# A nanobody against the archaeal protein tyrosine phosphatase ArsC2

The surface this nanobody covers on ArsC2 (arsC), an archaeal protein tyrosine phosphatase, is mostly loop, bordered by part of a strand and the C-terminal helix. All structures and outcomes described here are computed, and none has been tested in the laboratory.

Target sequence: MRILFVCVGNSCRSQMAEGWARHLGLEAASAGTRPETEVAALAITVMGEVGIDISSQSPSHANEQQADQFDQVISMGCGVECPVHLPLVADWKLSDPYGGDIEEYRNCRDAIATRVRGLVKQ

Starting nanobody: QVQLQESGGGLVQAGGSLRLSCTTSGFTVSIAAVSWFRQAPGEEREFVGAINARVGYTDYADSVKGRFTISRDNAKNTFYLQMNSLKTEDTAVYYCAKDKYNFITDNAEGMAYWGQGTQVTVSS

Structure prediction before any mutation:
Amino acid sequence: MRILFVCVGNSCRSQMAEGWARHLGLEAASAGTRPETEVAALAITVMGEVGIDISSQSPSHANEQQADQFDQVISMGCGVECPVHLPLVADWKLSDPYGGDIEEYRNCRDAIATRVRGLVKQ
Amino acid sequence: QVQLQESGGGLVQAGGSLRLSCTTSGFTVSIAAVSWFRQAPGEEREFVGAINARVGYTDYADSVKGRFTISRDNAKNTFYLQMNSLKTEDTAVYYCAKDKYNFITDNAEGMAYWGQGTQVTVSS
Repeated sequence: MRILFVCVGNSCRSQMAEGWARHLGLEAASAGTRPETEVAALAITVMGEVGIDISSQSPSHANEQQADQFDQVISMGCGVECPVHLPLVADWKLSDPYGGDIEEYRNCRDAIATRVRGLVKQ
Repeated sequence: QVQLQESGGGLVQAGGSLRLSCTTSGFTVSIAAVSWFRQAPGEEREFVGAINARVGYTDYADSVKGRFTISRDNAKNTFYLQMNSLKTEDTAVYYCAKDKYNFITDNAEGMAYWGQGTQVTVSS
């Protein structure tokens, strides 16, 4: 199963989701509607706490993704910026930890883990 | 014209089961996302769960996970909410709903189309 995770910045939520999905045996990518230049350092740190290395991942723009390369497209929370060319199956509406402290990143990491584990069981 | 209509509500004893139906028209069921909400007296509508029929993806509120299951029958243009292990706090009017899009969200304010609702009453 090939999954695309989308958020606004593609530096936090969708990167952590990509990391969790790959760790659990799914083929996954991520993208942003207004991507940042790099993965957030705190996202790398908190994923590292659970044994998942996302330091080699990078932000990319959702407009460069082709819908036919994915079985599911899931938004972390795109609001009014949801990419119309990608056939979303769900919007998880996760709080954006960007600019927050490490505990906010840990909470986001763990919420994503629960959601991604649900995808594996489907 | 998009239409949704719930049926199958009623009175059931706590611990019991009930299956609700959401009969639809005016859209292609096999690619659609349909959500279930409920509303108890004096409360706002609460997300119960949803299905994206194109891929079979489902999502559920924590309060119903493991007890409620959503499914569909494309040939009958119908979605189902199977409710097991019912509790008195499940008493509510249950609605099926659809937004303009074909993806799941838990936001009632984003829904463009609603059914009329069906009453579920769980007695102790």

Residues are numbered sequentially along each chain, without an antibody numbering scheme. Each step alters the current lead, the best design up to that point, and is judged against it.

## CDR2 and neighbouring CDR3

Step 1. What does Val55Asn do in the binder's CDR2 loop?

Result: The variant scores below the starting design. A small hydrophobic side chain becomes a polar amide, but neither design is placed reliably on the target, so contacts cannot explain the difference.

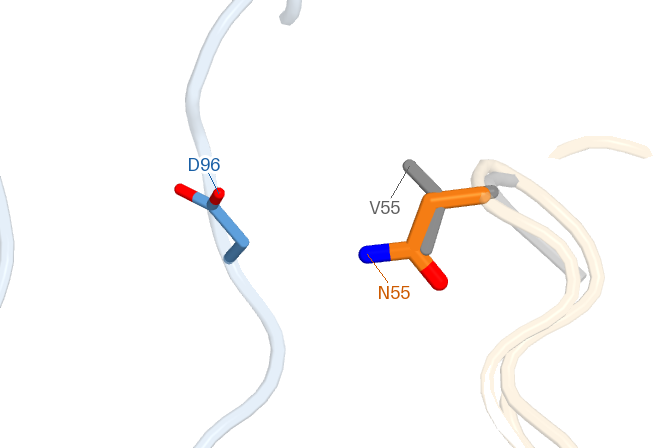
Val55Asn near target Asp96, with the old binder laid onto the new pose, the old side chain gray, the new one orange and the target blue. Only one of the repeated predictions is pictured each time, with dashes for its possible hydrogen bonds; the text follows the consensus of the predictions, so the two can differ.

Step 2. How does Phe103Trp in CDR3 fare?

Result: It is predicted to be deleterious. Tryptophan keeps the position aromatic while adding bulk and a hydrogen-bond donor. The binding mode is uncertain with either ring, and Phe103 stays.

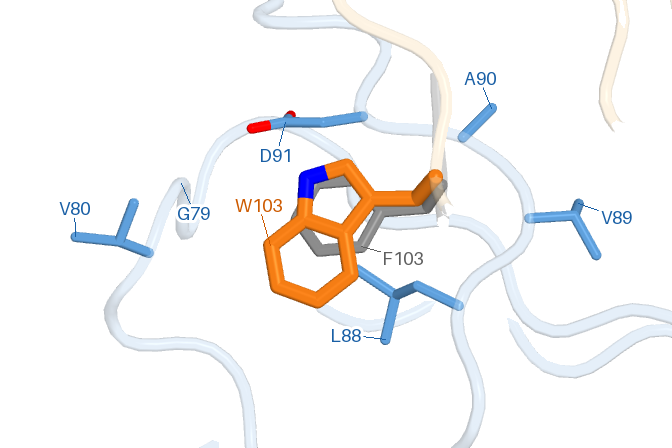
Phe103Trp with target Gly79, Val80 and Leu88 through Asp91.

Step 3. What about tryptophan in CDR2, as Tyr57Trp?

Result: This also scores below the start. Exchanging the phenol for a larger indole leaves the nanobody without a settled position, so the cause remains open.

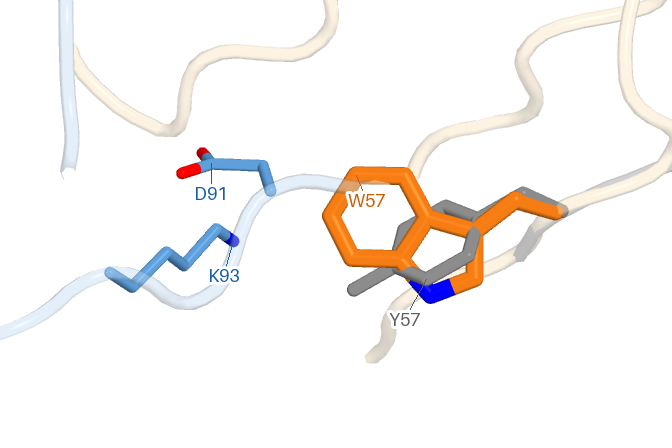
Tyr57Trp near target Asp91 and Lys93, with the old binder laid onto the new pose.

Step 4. What is the joint effect of Asn52Thr/Ala53Ser/Ile104Ser?

Result: The combination is predicted to diminish binding. It puts small hydroxyl-bearing side chains into both CDR2 and CDR3. There are no trustworthy contacts to compare, and no single substitution can be blamed.

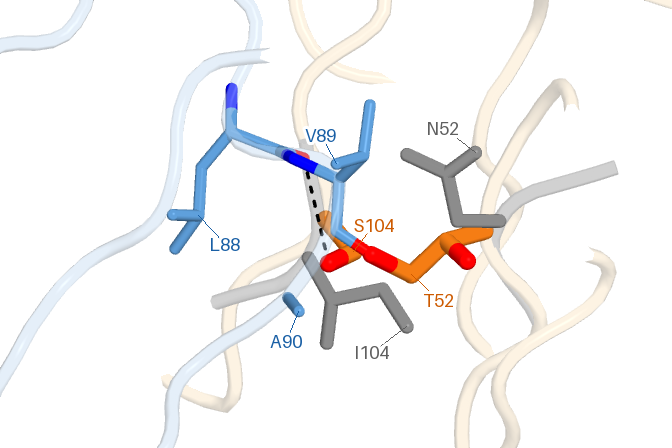
Ile104Ser and Asn52Thr near target Leu88, Val89 and Ala90, with the old binder laid onto the new pose.

Step 5. How does Asn52Met compare with the start?

Result: It scores below it. Methionine replaces a short amide in CDR2 with a longer, flexible, nonpolar chain. With the docking still unresolved, the loss cannot be tied to any target residue.

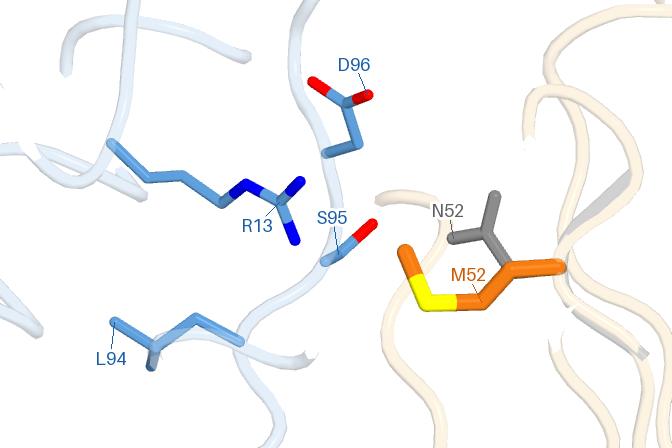
Asn52Met near target Arg13, Leu94, Ser95 and Asp96, with the old binder laid onto the new pose.

Step 6. What follows from Val55Ile/Tyr57Phe/Asn107Gly?

Result: The set is predicted to be deleterious. CDR2 becomes more hydrophobic and CDR3 gains a flexible glycine, yet no dependable complex emerges. The individual effects cannot be separated here.

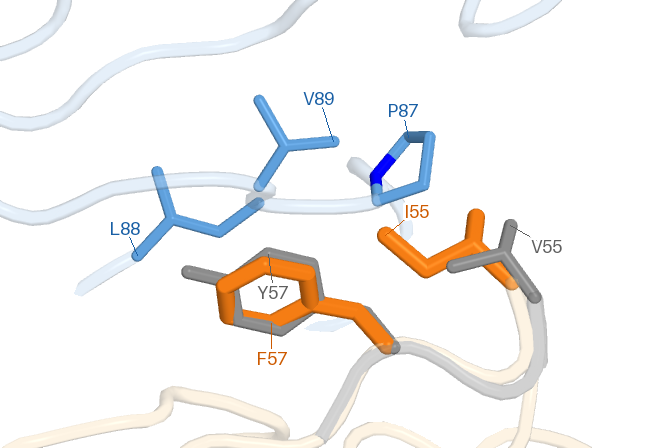
Tyr57Phe and Val55Ile near target Pro87, Leu88 and Val89, with the old binder laid onto the new pose.

Step 7. What happens when Tyr57Asn exchanges a ring for an amide?

Result: Predicted binding diminishes. Asparagine can still form hydrogen bonds, but has less reach and far less nonpolar surface. Neither structure is certain enough to show which difference matters.

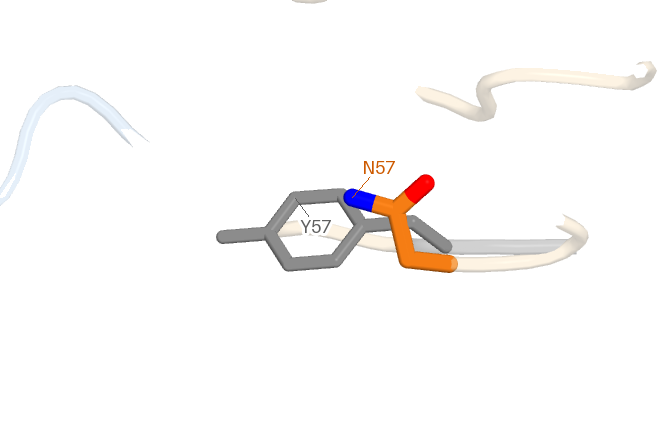
Tyr57Asn, with the old binder laid onto the new pose and no target residue close enough to draw.

Step 8. What does Tyr57Phe do on its own?

Result: It scores below the starting design, which remains the current lead. Only the hydroxyl is removed, suggesting that this group is useful, although the uncertain placement identifies no partner for it.

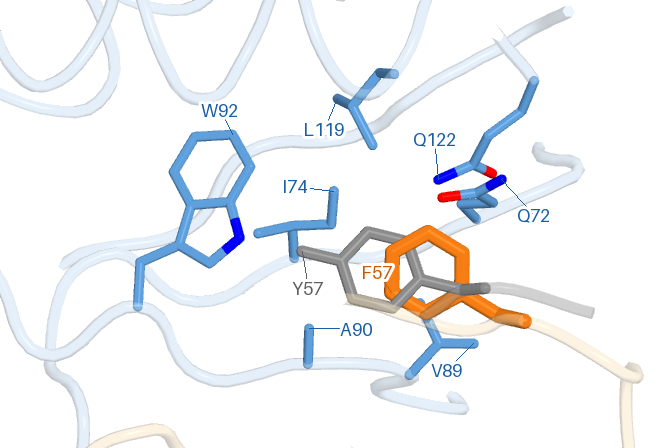
Tyr57Phe with target residues including Val89, Ala90, Trp92 and Leu119.

## The first half of CDR3

Step 9. How does the design respond to Ile104Val?

Result: The substitution is predicted to be beneficial, and the variant becomes the current lead. The nanobody now takes a well-defined position. Binder Val104 forms main-chain hydrogen bonds with the backbone of target Val89 and Asp91, and rests against target Ala90.

Isoleucine has the same backbone groups, so the gain probably comes from fit. Valine keeps the β-branching that suits an extended chain but is one carbon smaller, which may let the backbones approach and pair.

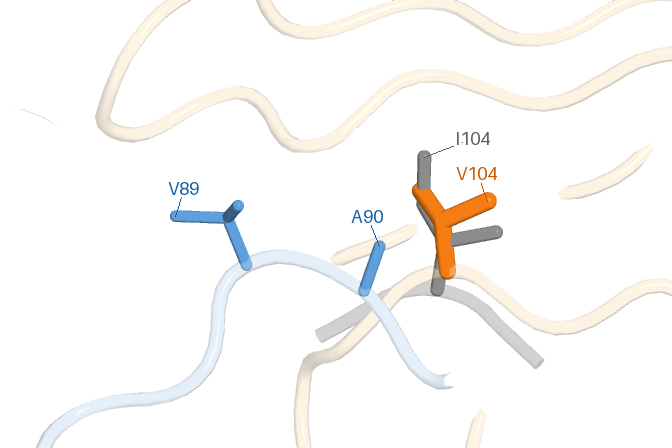
Ile104Val with target Val89 and Ala90.

Step 10. With Val104 in place, what does Tyr101Arg do?

Result: It is predicted to boost binding greatly, and Arg101 is carried forward. Neither the tyrosine nor the arginine holds a consistent contact with the target at this stage. Elsewhere, binder Asn52 gains a hydrogen bond to the backbone of target Val89. An indirect effect on how the loops sit is plausible, but the contacts at position 101 do not explain so large a gain.

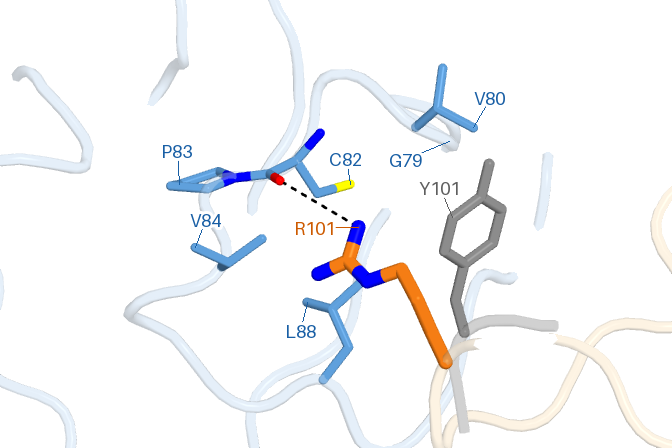
Tyr101Arg with target residues including Cys82, Pro83, Val84 and Leu88.

## CDR2 and the target's C-terminal region

Step 11. What is the effect of Thr58Gly?

Result: The variant scores below the current lead. Binder Thr58 hydrogen-bonds through its backbone to target Gln122, whereas glycine keeps no lasting contact. Glycine has the necessary backbone atoms, so threonine's side chain may serve to hold them in a suitable conformation.

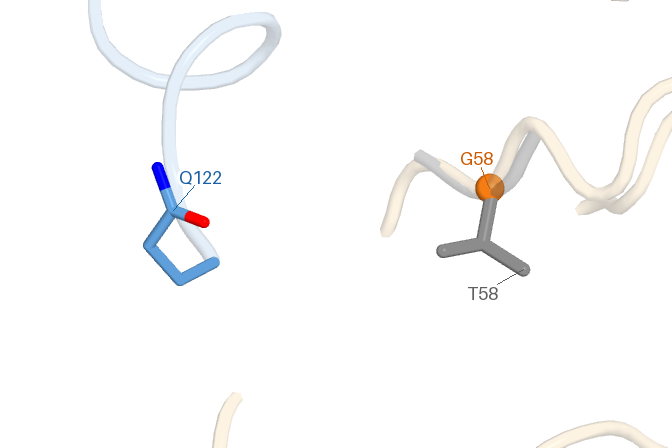
Thr58Gly with target Gln122.

Step 12. How does a positive charge, introduced by Tyr57Lys, affect the design?

Result: It is predicted to be strongly deleterious. In the current lead, binder Tyr57 lies against target Val89, Ala90 and Leu119 and hydrogen-bonds to Trp92. With lysine, the nanobody no longer docks reliably. A flexible, charged chain is probably a poor replacement for a ring that covers a hydrophobic patch while positioning a polar tip.

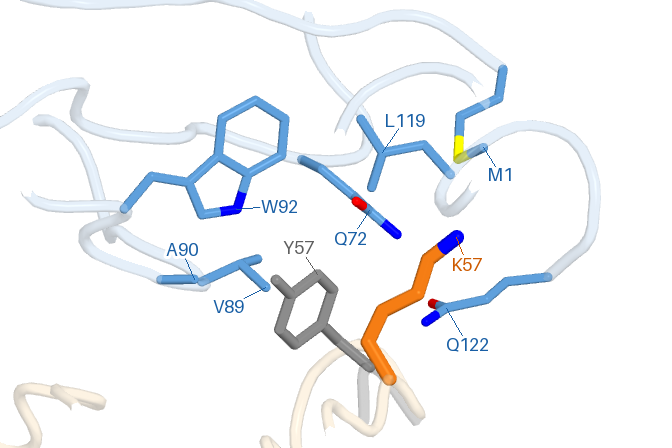
Tyr57Lys laid onto the earlier design's pose, with target residues including Val89, Ala90, Trp92 and Leu119.

Step 13. What comes of enlarging a hydrophobic side chain with Val55Trp?

Result: Predicted binding diminishes sharply. Binder Val55 sits against target Val89, and with tryptophan the whole binding mode becomes uncertain. The indole may be too large for this spot. Since polar asparagine also scores below valine in step 1, the position seems to favor something both compact and nonpolar.

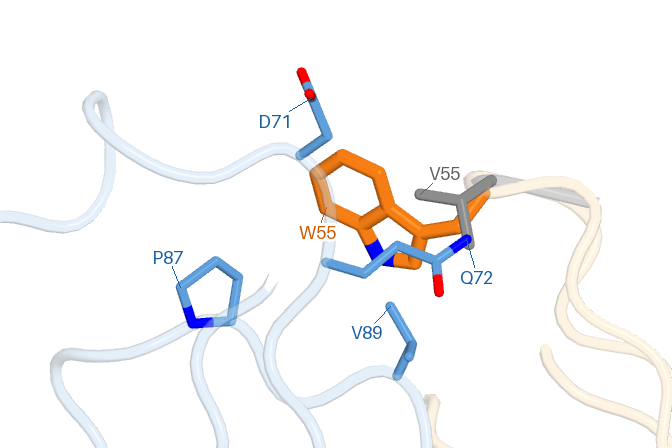
Val55Trp with target Asp71, Gln72, Pro87 and Val89.

## The second half of CDR3

Step 14. How does Asn107Asp/Ala108Pro/Gly110Asp fare?

Result: It scores far above the current lead and replaces it. Beforehand, binder Asn107 only grazes target Lys93, while Ala108 and Gly110 make no persistent contact. Afterwards, Asp107 lies against Lys93 and forms a salt bridge with it, and Asp110 pairs with the same lysine.

Charge complementarity is a likely source of the gain. Pro108 has no regular partner on the target, though it could stiffen the loop. Because the substitutions arrive together, none can be credited alone.

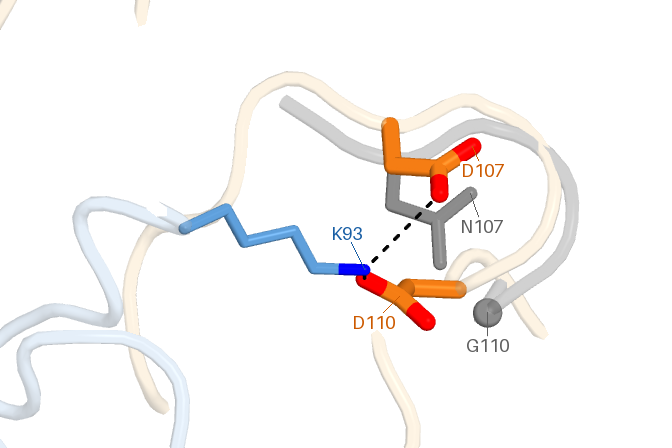
Asn107Asp and Gly110Asp with target Lys93.

## CDR2 around target Val89

Step 15. What does Asn52Trp do to the current lead?

Result: A large drop in binding is predicted. Binder Asn52 nestles against target Val89 and hydrogen-bonds to its backbone, whereas the tryptophan variant has no dependable placement. Methionine is also unfavorable in step 5, consistent with a need for a short polar side chain that can engage the target's main chain.

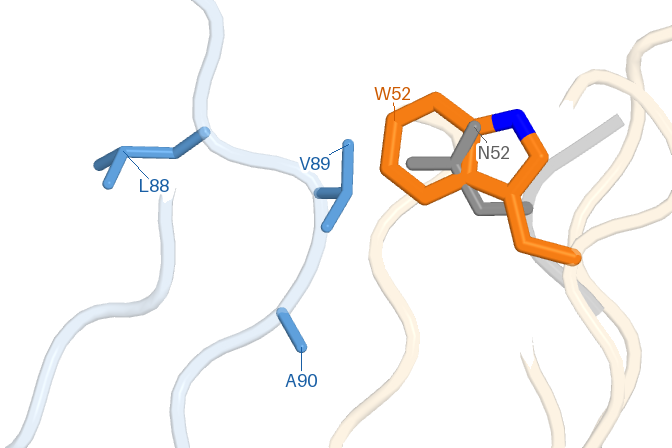
Asn52Trp with target Leu88, Val89 and Ala90.

Step 16. How does Tyr57Asn behave now that CDR3 has changed?

Result: It scores far below the current lead. Asparagine hydrogen-bonds to target Gln72 and touches Gln122, but gives up tyrosine's packing against Val89, Ala90 and Leu119 and its bond to Trp92. The new contacts apparently cannot make up for uncovering that patch. Tryptophan, phenylalanine and lysine all score below tyrosine too, suggesting that both ring size and the hydroxyl matter.

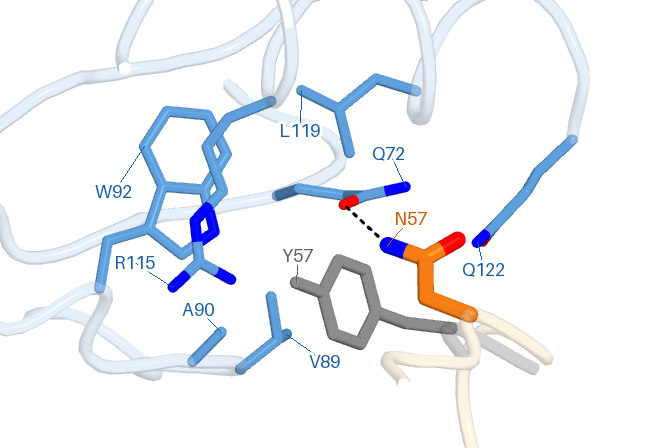
Tyr57Asn with target residues including Gln72, Val89, Trp92, Leu119 and Gln122.

Step 17. What follows from reversing a charge with Arg54Asp?

Result: The substitution is predicted to be deleterious, so Arg54 stays. The binder's arginine hydrogen-bonds to the backbone of target Pro87, while aspartate finds no stable partner. Proline's backbone offers only an acceptor, its carbonyl, so the loss probably reflects aspartate's shorter reach and lack of a side-chain donor.

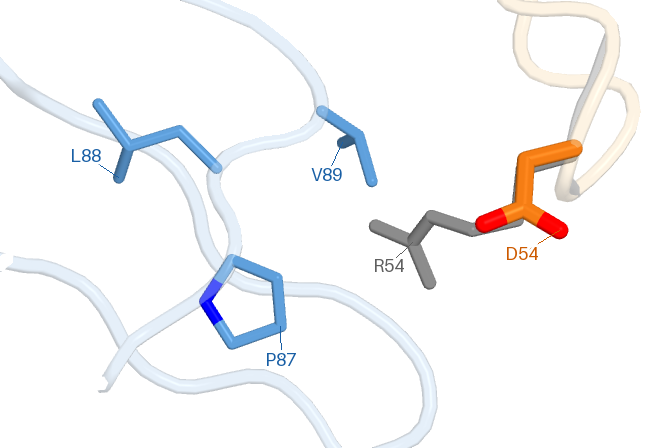
Arg54Asp with target Pro87, Leu88 and Val89.

## The whole interface

The best design overall comes from step 14. It carries Tyr101Arg/Ile104Val/Asn107Asp/Ala108Pro/Gly110Asp, scores far above the start and has a confidently predicted interface.

Final sequence: QVQLQESGGGLVQAGGSLRLSCTTSGFTVSIAAVSWFRQAPGEEREFVGAINARVGYTDYADSVKGRFTISRDNAKNTFYLQMNSLKTEDTAVYYCAKDKRNFVTDDPEDMAYWGQGTQVTVSS

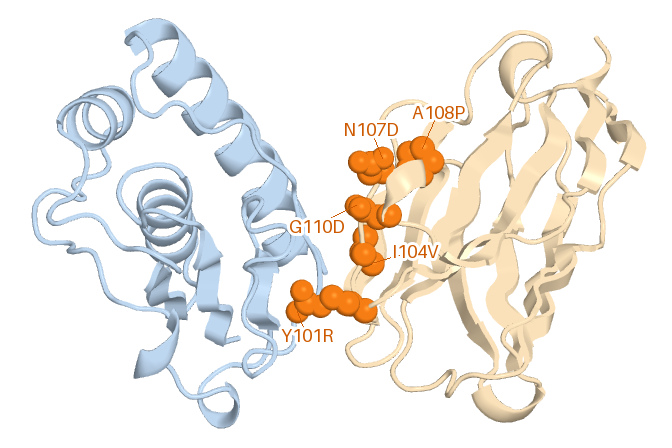
The whole final complex, with the target pale blue, the binder pale orange and the side chains that differ from the start as orange spheres.

The predictions favor a binder that engages the target loop from Pro87 to Lys93 with both CDR2 and CDR3. In CDR3, that means a compact valine at 104 for backbone pairing, Phe103 lying along target Leu88 through Asp91, and acidic side chains at 107 and 110 facing target Lys93, tested only together with Pro108. Arginine is strongly preferred to tyrosine at 101, and in the final complex it hydrogen-bonds to the backbone of target Cys82.

In CDR2, the predictions favor Tyr57 over the hydrophobic patch, a small nonpolar Val55, and hydrogen bonds to the target backbone from Asn52 and Arg54. Binder Thr58 contacts target Gln122, and binder Asp59, which is never varied, forms a salt bridge with target Arg115. The changes they disfavor are extra bulk at binder positions 52, 55 and 103, a polar amide at 55, aspartate at 54, glycine at 58, and every tested replacement of Tyr57.